Minibinder substitutions against a muconolactone isomerase domain protein

The target is a muconolactone isomerase domain-containing protein from a Rhodospirillaceae bacterium, possibly just one domain of it.

Target sequence: MIYMIEAKIDYNLIDQEALPAILEAEWKISDELHASGRMLGIWRKANAKGVVAIWNMPDHDAVSDQIRAMPLYPYFSEVAVTPLVAHPRFPQYCEPPQDAD

Starting 75-residue minibinder: MERKLSPAQLAFAFFMAIKNGDDEIYLNIAVVKREGDKIYFYFEDGSIRFFNANYVAKEYGKEGKEFVEAVLKDL

Co-folded model of the target and the binder:
Amino acid sequence: MIYMIEAKIDYNLIDQEALPAILEAEWKISDELHASGRMLGIWRKANAKGVVAIWNMPDHDAVSDQIRAMPLYPYFSEVAVTPLVAHPRFPQYCEPPQDAD
Amino acid sequence: MERKLSPAQLAFAFFMAIKNGDDEIYLNIAVVKREGDKIYFYFEDGSIRFFNANYVAKEYGKEGKEFVEAVLKDL
Repeated sequence: MIYMIEAKIDYNLIDQEALPAILEAEWKISDELHASGRMLGIWRKANAKGVVAIWNMPDHDAVSDQIRAMPLYPYFSEVAVTPLVAHPRFPQYCEPPQDAD
Repeated sequence: MERKLSPAQLAFAFFMAIKNGDDEIYLNIAVVKREGDKIYFYFEDGSIRFFNANYVAKEYGKEGKEFVEAVLKDL
């Protein structure tokens, strides 16, 4: 199932000396999510007020577990998870990339 | 269908209306729970929202503080 993840991060809670290491760990996990087909995309909002990601997960429990596992989890100030369905007119634009089979 | 909202669910609905500047109503909240400094709202459609309680109480002024207090009182 496809989920839209919207997250705000309160950077004021993060020790500035620790921030680079936390981000590196966060980016490594995001790379792994993308490589496994569990993350289809991630964007920063142009207003700098957070990120939007598209995840491909079995259910909302898997989404919740992955969010709790993120290095930035202690610093998420607000999160919204929204399940998405294919657009009825453009379902061919809504299919996530699959493996090469 | 009859929807009976708990005080925490009502507080969430009013807070989101104020925060977003509209009357969006979250009618399908199934579970409200606390984990540490975070308050989770689980919805029947598989949606999830959570807030850091301290962040909300500070960032959204009196309305954020009242929201957090109402939710924690119900939990």

The site combines a target strand, S77 to P83, with helical residues including H60, S64, I67, R68 and Y73, and with D10 in a nearby loop. The binder's third strand pairs with that strand through backbone hydrogen bonds. All structures and outcomes here are computed predictions, not experimental measurements.

Substitutions always refer to the binder. Each variant is compared with its parent, the best design so far.

1. E35→D + K58→R. E35, on the first strand, forms a salt bridge with target R68, while K58, on the second helix, has no steady partner. Predicted affinity is essentially unchanged, and the parent stays. D35 keeps the bridge and hydrogen-bonds to target Y73, and R58 pairs with target D10, but these extra contacts bring no evident gain.

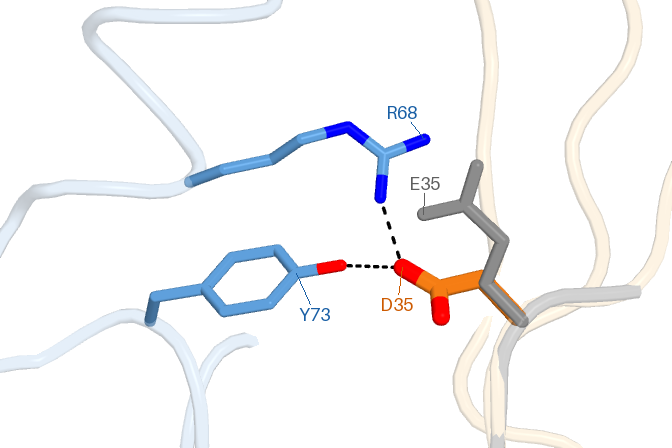
E35→D beside target R68 and Y73, with the old side chain gray, the new one orange and target residues blue. The close-ups each come from a single predicted structure, whose polar contacts are dashed; only those that persist from model to model count as bonds in the text.

2. Y42→L + S47→D + R49→G. Y42, on the second strand, hydrogen-bonds to target R68; on the third, S47 grazes target V81 to P83 and R49 lies against A80. Predicted affinity is far lower, and the variant is dropped. It cannot be placed reliably on the target. Losing the tyrosine hydroxyl could matter, as could putting a flexible glycine in the pairing strand.

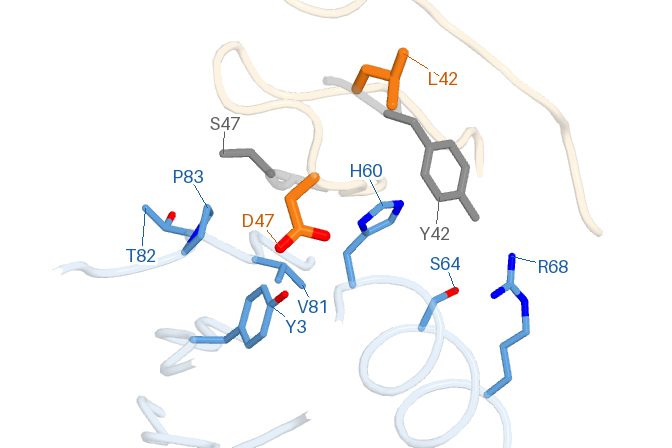
S47→D and Y42→L overlaid on the parent's pose, near target H60, S64, R68 and V81 to P83.

3. R49→F + Y60→K. R49 rests on target A80, and Y60, on the second helix, hydrogen-bonds to target E78. The pair is predicted to diminish binding and is discarded. The docking is uncertain, so nothing shows whether lysine can replace tyrosine as a partner for E78.

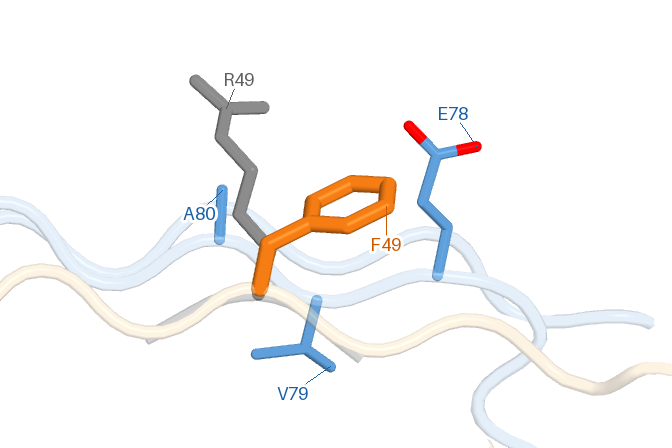
R49→F beside target E78, V79 and A80.

4. K19→Y + Y60→I. K19, on the first helix, lies near the like-charged target K8 and forms a salt bridge with E78, which is also Y60's partner. Predicted affinity is much lower, so the parent stands. No dependable binding mode emerges; giving up both polar links to E78 is a plausible cause.

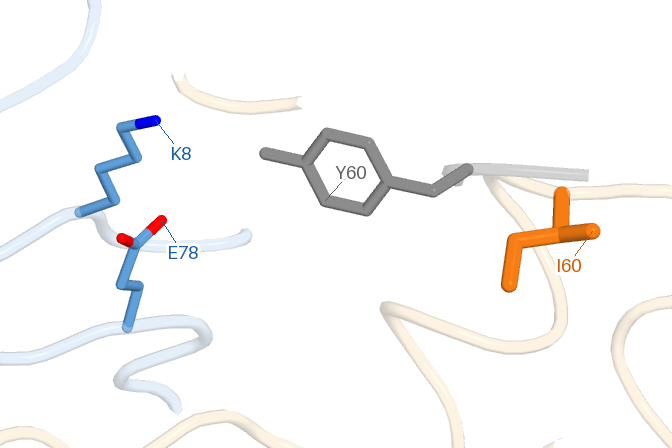
Y60→I near target K8 and E78.

5. I48→F + F51→N. Both sit on the pairing strand, where I48 meets target V81 through backbone and side chain, and F51 leans on E78. The variant has lower predicted affinity and is set aside. Its placement is unresolved, but each substitution trades a good strand-forming residue for one of quite different shape, which may disturb the pairing.

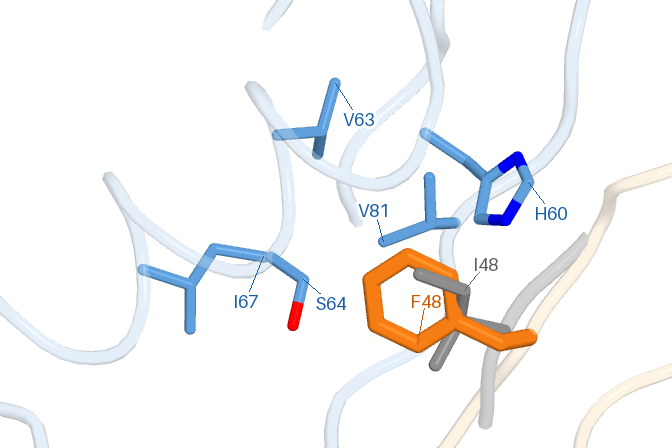
I48→F among target H60, V63, S64, I67 and V81.

6. I48→G + Y55→F. I48 is the partner of target V81, and Y55, on the second helix, sits against target D10 and S77. Together these are predicted to diminish binding sharply, and neither is kept. Again the complex is poorly defined. Glycine removes the side-chain packing and probably loosens the strand, though Y55's lost hydroxyl may contribute.

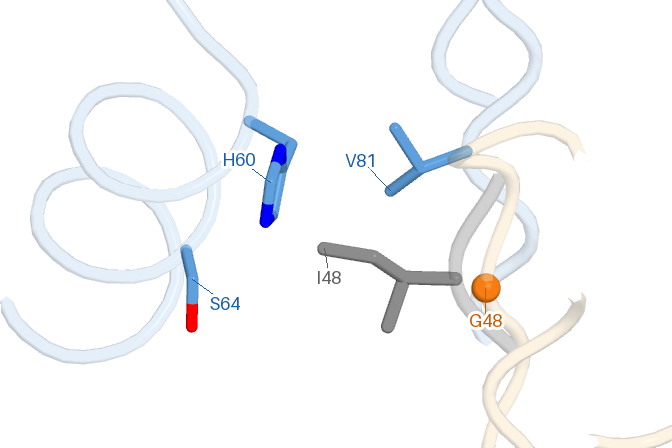
I48→G near target H60, S64 and V81.

7. E35→D + K38→M. E35 pairs with target R68; K38, on the second strand, lies along target Y73 and hydrogen-bonds to the backbone of Y73 and P74. Predicted affinity is higher, and this becomes the parent. M38 nestles against Y73 and F76, while D35 keeps its bridge and both touches and hydrogen-bonds to Y73. Binder Y40 loses its hydrogen bond to Y73, and Y42 moves from R68 to H60 and S64. Since D35 brought no gain in variant 1, methionine's fit to the aromatic patch is the likelier cause, although it is not tested alone.

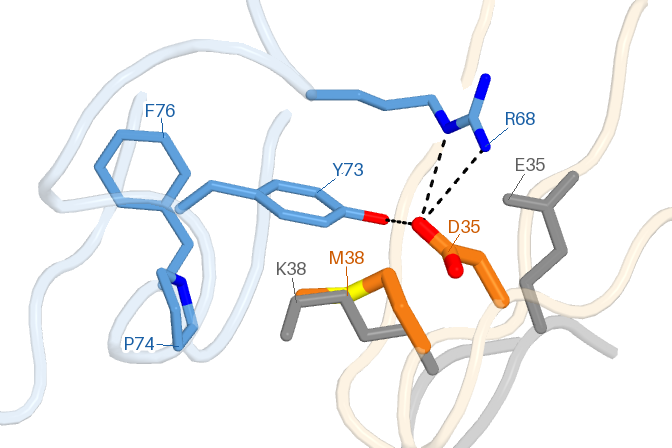
K38→M and E35→D with target R68, Y73, P74 and F76.

8. Y40→I + K58→R. Y40, on the second strand, now only brushes target S64 and R68, and K58 still lacks a partner. The combination is predicted to boost binding and is carried forward. I40 makes little contact, while R58 forms a salt bridge with target D10, which binder Y55 also contacts. That bridge appeared without benefit in variant 1, so replacing an underused ring with a compact, strand-favoring residue may matter too.

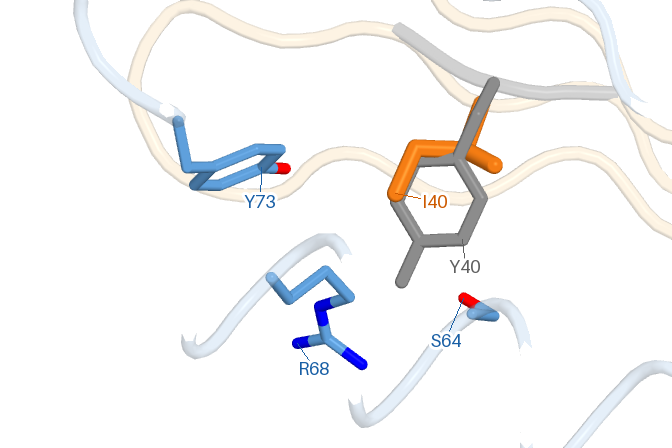
Y40→I near target S64, R68 and Y73.

9. R49→Y + Y60→M. R49 contacts target A80, and Y60 hydrogen-bonds to target E78. Predicted affinity comes out lower, leaving the parent in place. Y49 covers V79 and A80 and makes its own hydrogen bond to E78, but M60 holds nothing steadily. The new contacts apparently do not repay the loss of arginine, tyrosine or both.

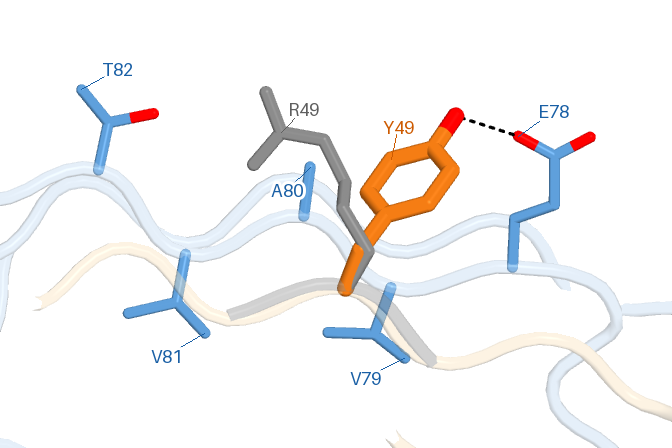
R49→Y along target E78 to T82.

10. I18→E + K65→E. These positions, on the first and third helices, have no lasting contact with the target. Predicted affinity is higher, and both substitutions are kept. Neither glutamate engages the target, but binder N20 gains a hydrogen bond to E78 as K19 loses its bridge there. Like-charge approaches of binder K19 to target K8 and binder K33 to target R68 also disappear, so the benefit may be indirect and electrostatic.

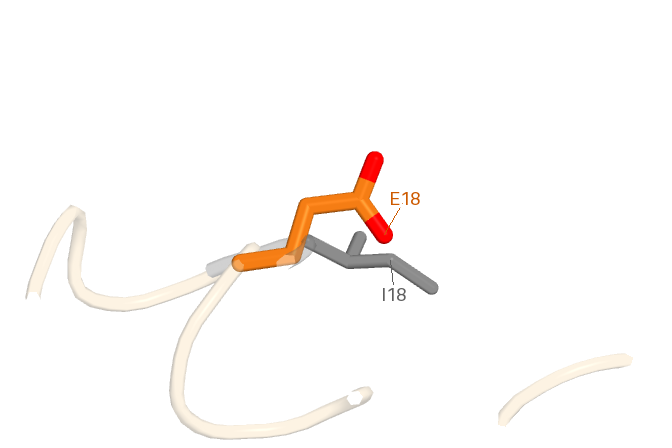
I18→E, with no target residue close enough to draw.

11. L27→E + M38→F. L27 is in a loop clear of the interface, and M38 lies against target Y73 and F76. Predicted binding stays about level, so the parent is retained. F38 extends its contact to P74, while binder D35 loses its packing against Y73. The patch seems to accept either hydrophobic side chain.

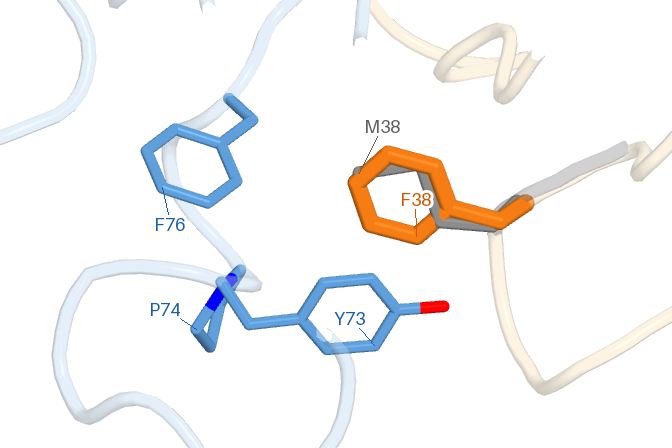
M38→F against target Y73, P74 and F76.

12. S47→I + F50→S. S47 skims target V81 to P83, whereas F50, in the middle of the pairing strand, is surrounded by target S64, I67, R68, Y73 and V79. Predicted affinity is far lower, and the variant is abandoned. I47 remains peripheral. S50 keeps the backbone bond to V79 but none of the ring's packing, and binder D35, M38 and Y42 lose contacts too. Emptying this largely hydrophobic pocket is the probable cause.

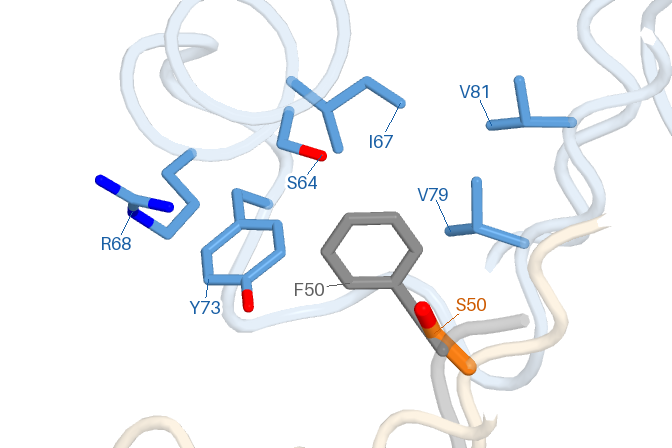
F50→S amid target S64, I67, R68, Y73, V79 and V81.

13. M38→K + R58→K. These restore the original lysines where M38 meets target Y73 and F76 and R58 pairs with target D10. The reversal is predicted to diminish binding and is not adopted. K38 still reaches both rings and bonds to Y73's backbone, but K58 makes no bridge, and binder N52 loses its bonds to the backbone of P74 and F76. A charge on the aromatic patch and the missing bridge could each be responsible.

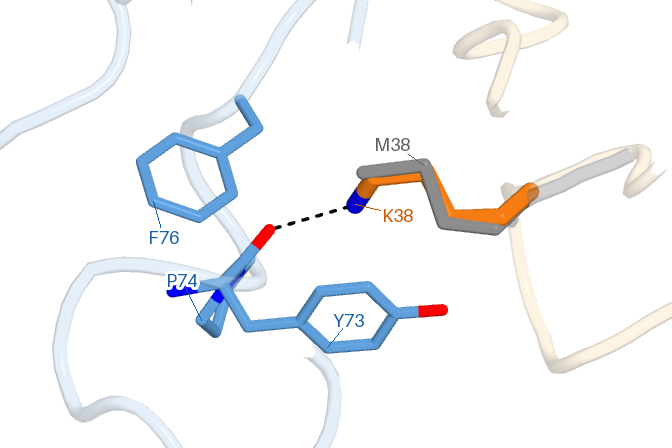
M38→K beside target Y73, P74 and F76.

14. L27→E + F41→I + E59→R. Located in a loop, the second strand and the second helix respectively, none of these residues steadily touches the target. Predicted affinity is higher, making this the new parent. The replacements do not engage the target either, and binder I48 loses a contact with S64. The contacts do not explain the gain.

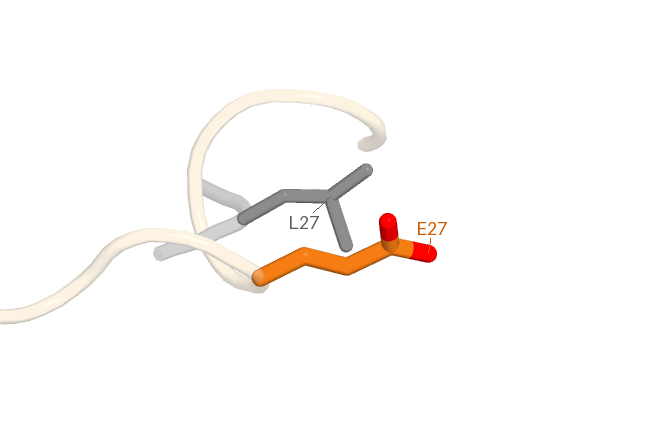
L27→E, with no target residue within drawing range.

15. R3→K + N20→L. R3 is in a loop with no target partner, and N20, on the first helix, hydrogen-bonds to target E78. There is no clear change in predicted affinity, and the parent continues. K3 makes no contact and L20 only grazes E78, suggesting that this hydrogen bond is dispensable.

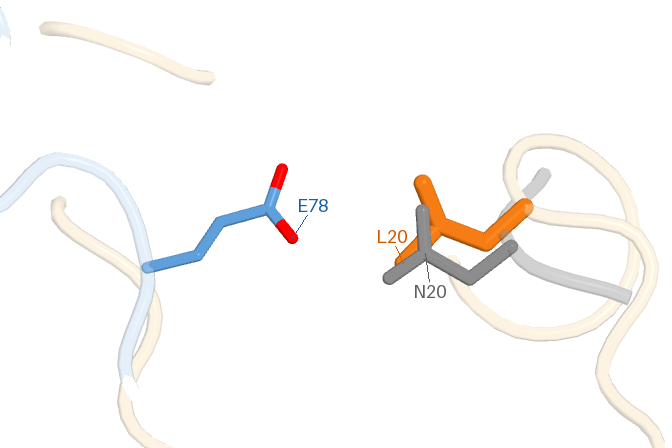
N20→L near target E78.

16. N20→L + Y26→A + F43→Y. N20 bonds to target E78, while Y26, in a loop, and F43, on the second strand, make no steady contact. This set is predicted to boost binding and becomes the parent. L20 again just brushes E78, A26 and Y43 have no target partners, and binder R49 loses a bond to V81's backbone. Variant 15 points toward positions 26 and 43, perhaps acting through the binder's fold, but the interface offers no explanation.

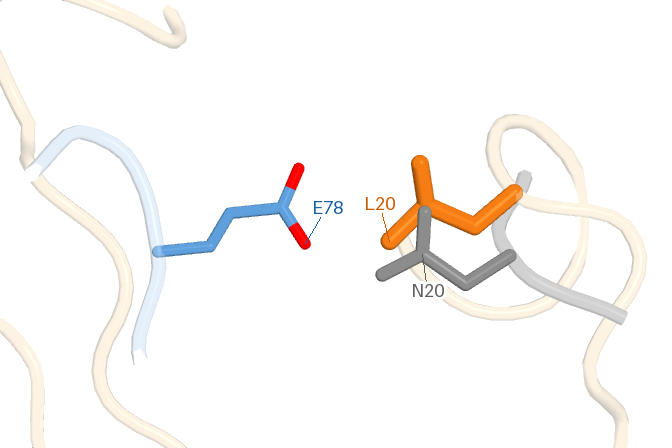
N20→L alongside target E78.

17. Y42→Q + D45→G + N52→Y. Y42 lies against target H60 and S64, hydrogen-bonding to the latter, and loop residue D45 lightly touches P83. N52, on the pairing strand, bonds to the backbone of target P74, F76 and S77. Predicted affinity is much lower, and the parent is kept. The binder shifts: Q42 and G45 have no steady partners, Y52 rests on Y73 and P74 without the former hydrogen bonds, and binder D35 loses its hold on Y73. Tyrosine is probably too bulky for asparagine's role, and the loss of Y42 may compound this.

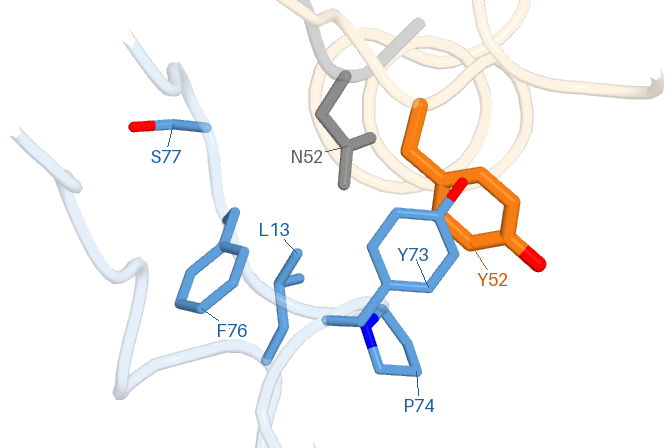
N52→Y among target L13, Y73, P74, F76 and S77.

18. D35→E + I40→R. D35 fits against target R68 and Y73, with a salt bridge to one and a hydrogen bond to the other; I40 touches both only lightly. The pair is predicted to diminish binding greatly and is discarded. E35 retains only the bridge, and R40 presses against the like-charged R68. Because glutamate served about as well as aspartate early on, repulsion from R40 is the stronger suspect.

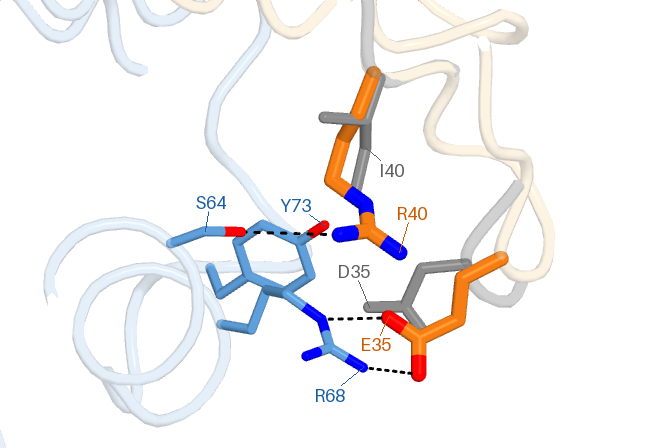
D35→E and I40→R near target S64, R68 and Y73.

The best design is variant 16, with a confidently modelled interface and far higher predicted affinity than the start. It accumulates the substitutions of variants 7, 8, 10, 14 and 16.

Final sequence: MERKLSPAQLAFAFFMAEKLGDDEIAENIAVVKRDGDMIIIYYEDGSIRFFNANYVARRYGKEGEEFVEAVLKDL

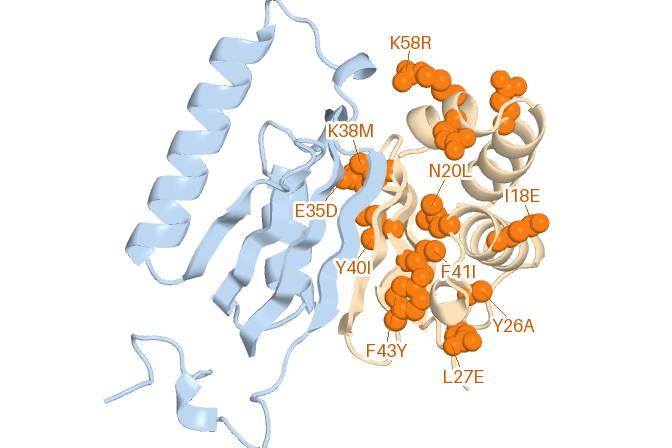
The final complex, with the target pale blue, the binder pale orange and side chains that differ from the start as orange spheres.

The predictions favor a binder whose strand, I48 to N52, pairs with target V81, V79 and S77. That strand does best with a branched hydrophobe at 48, a large aromatic at 50 filling the pocket by target I67 and Y73, and a small amide at 52 bonding to the target backbone. Around it, the favored binder residues are an acid at 35 for target R68, methionine or phenylalanine at 38 for Y73, a compact uncharged residue at 40, tyrosine at 42 for H60 and S64, and arginine at 58 beside Y55 for D10.

The predictions disfavor glycine in the pairing strand, a small residue at 50, bulk at 52 and positive charge next to target R68. Every variant replacing binder R49 or Y60 also fares worse. Because substitutions always come in combination, these preferences remain inferences, and several predicted gains come from positions that never steadily touch the target.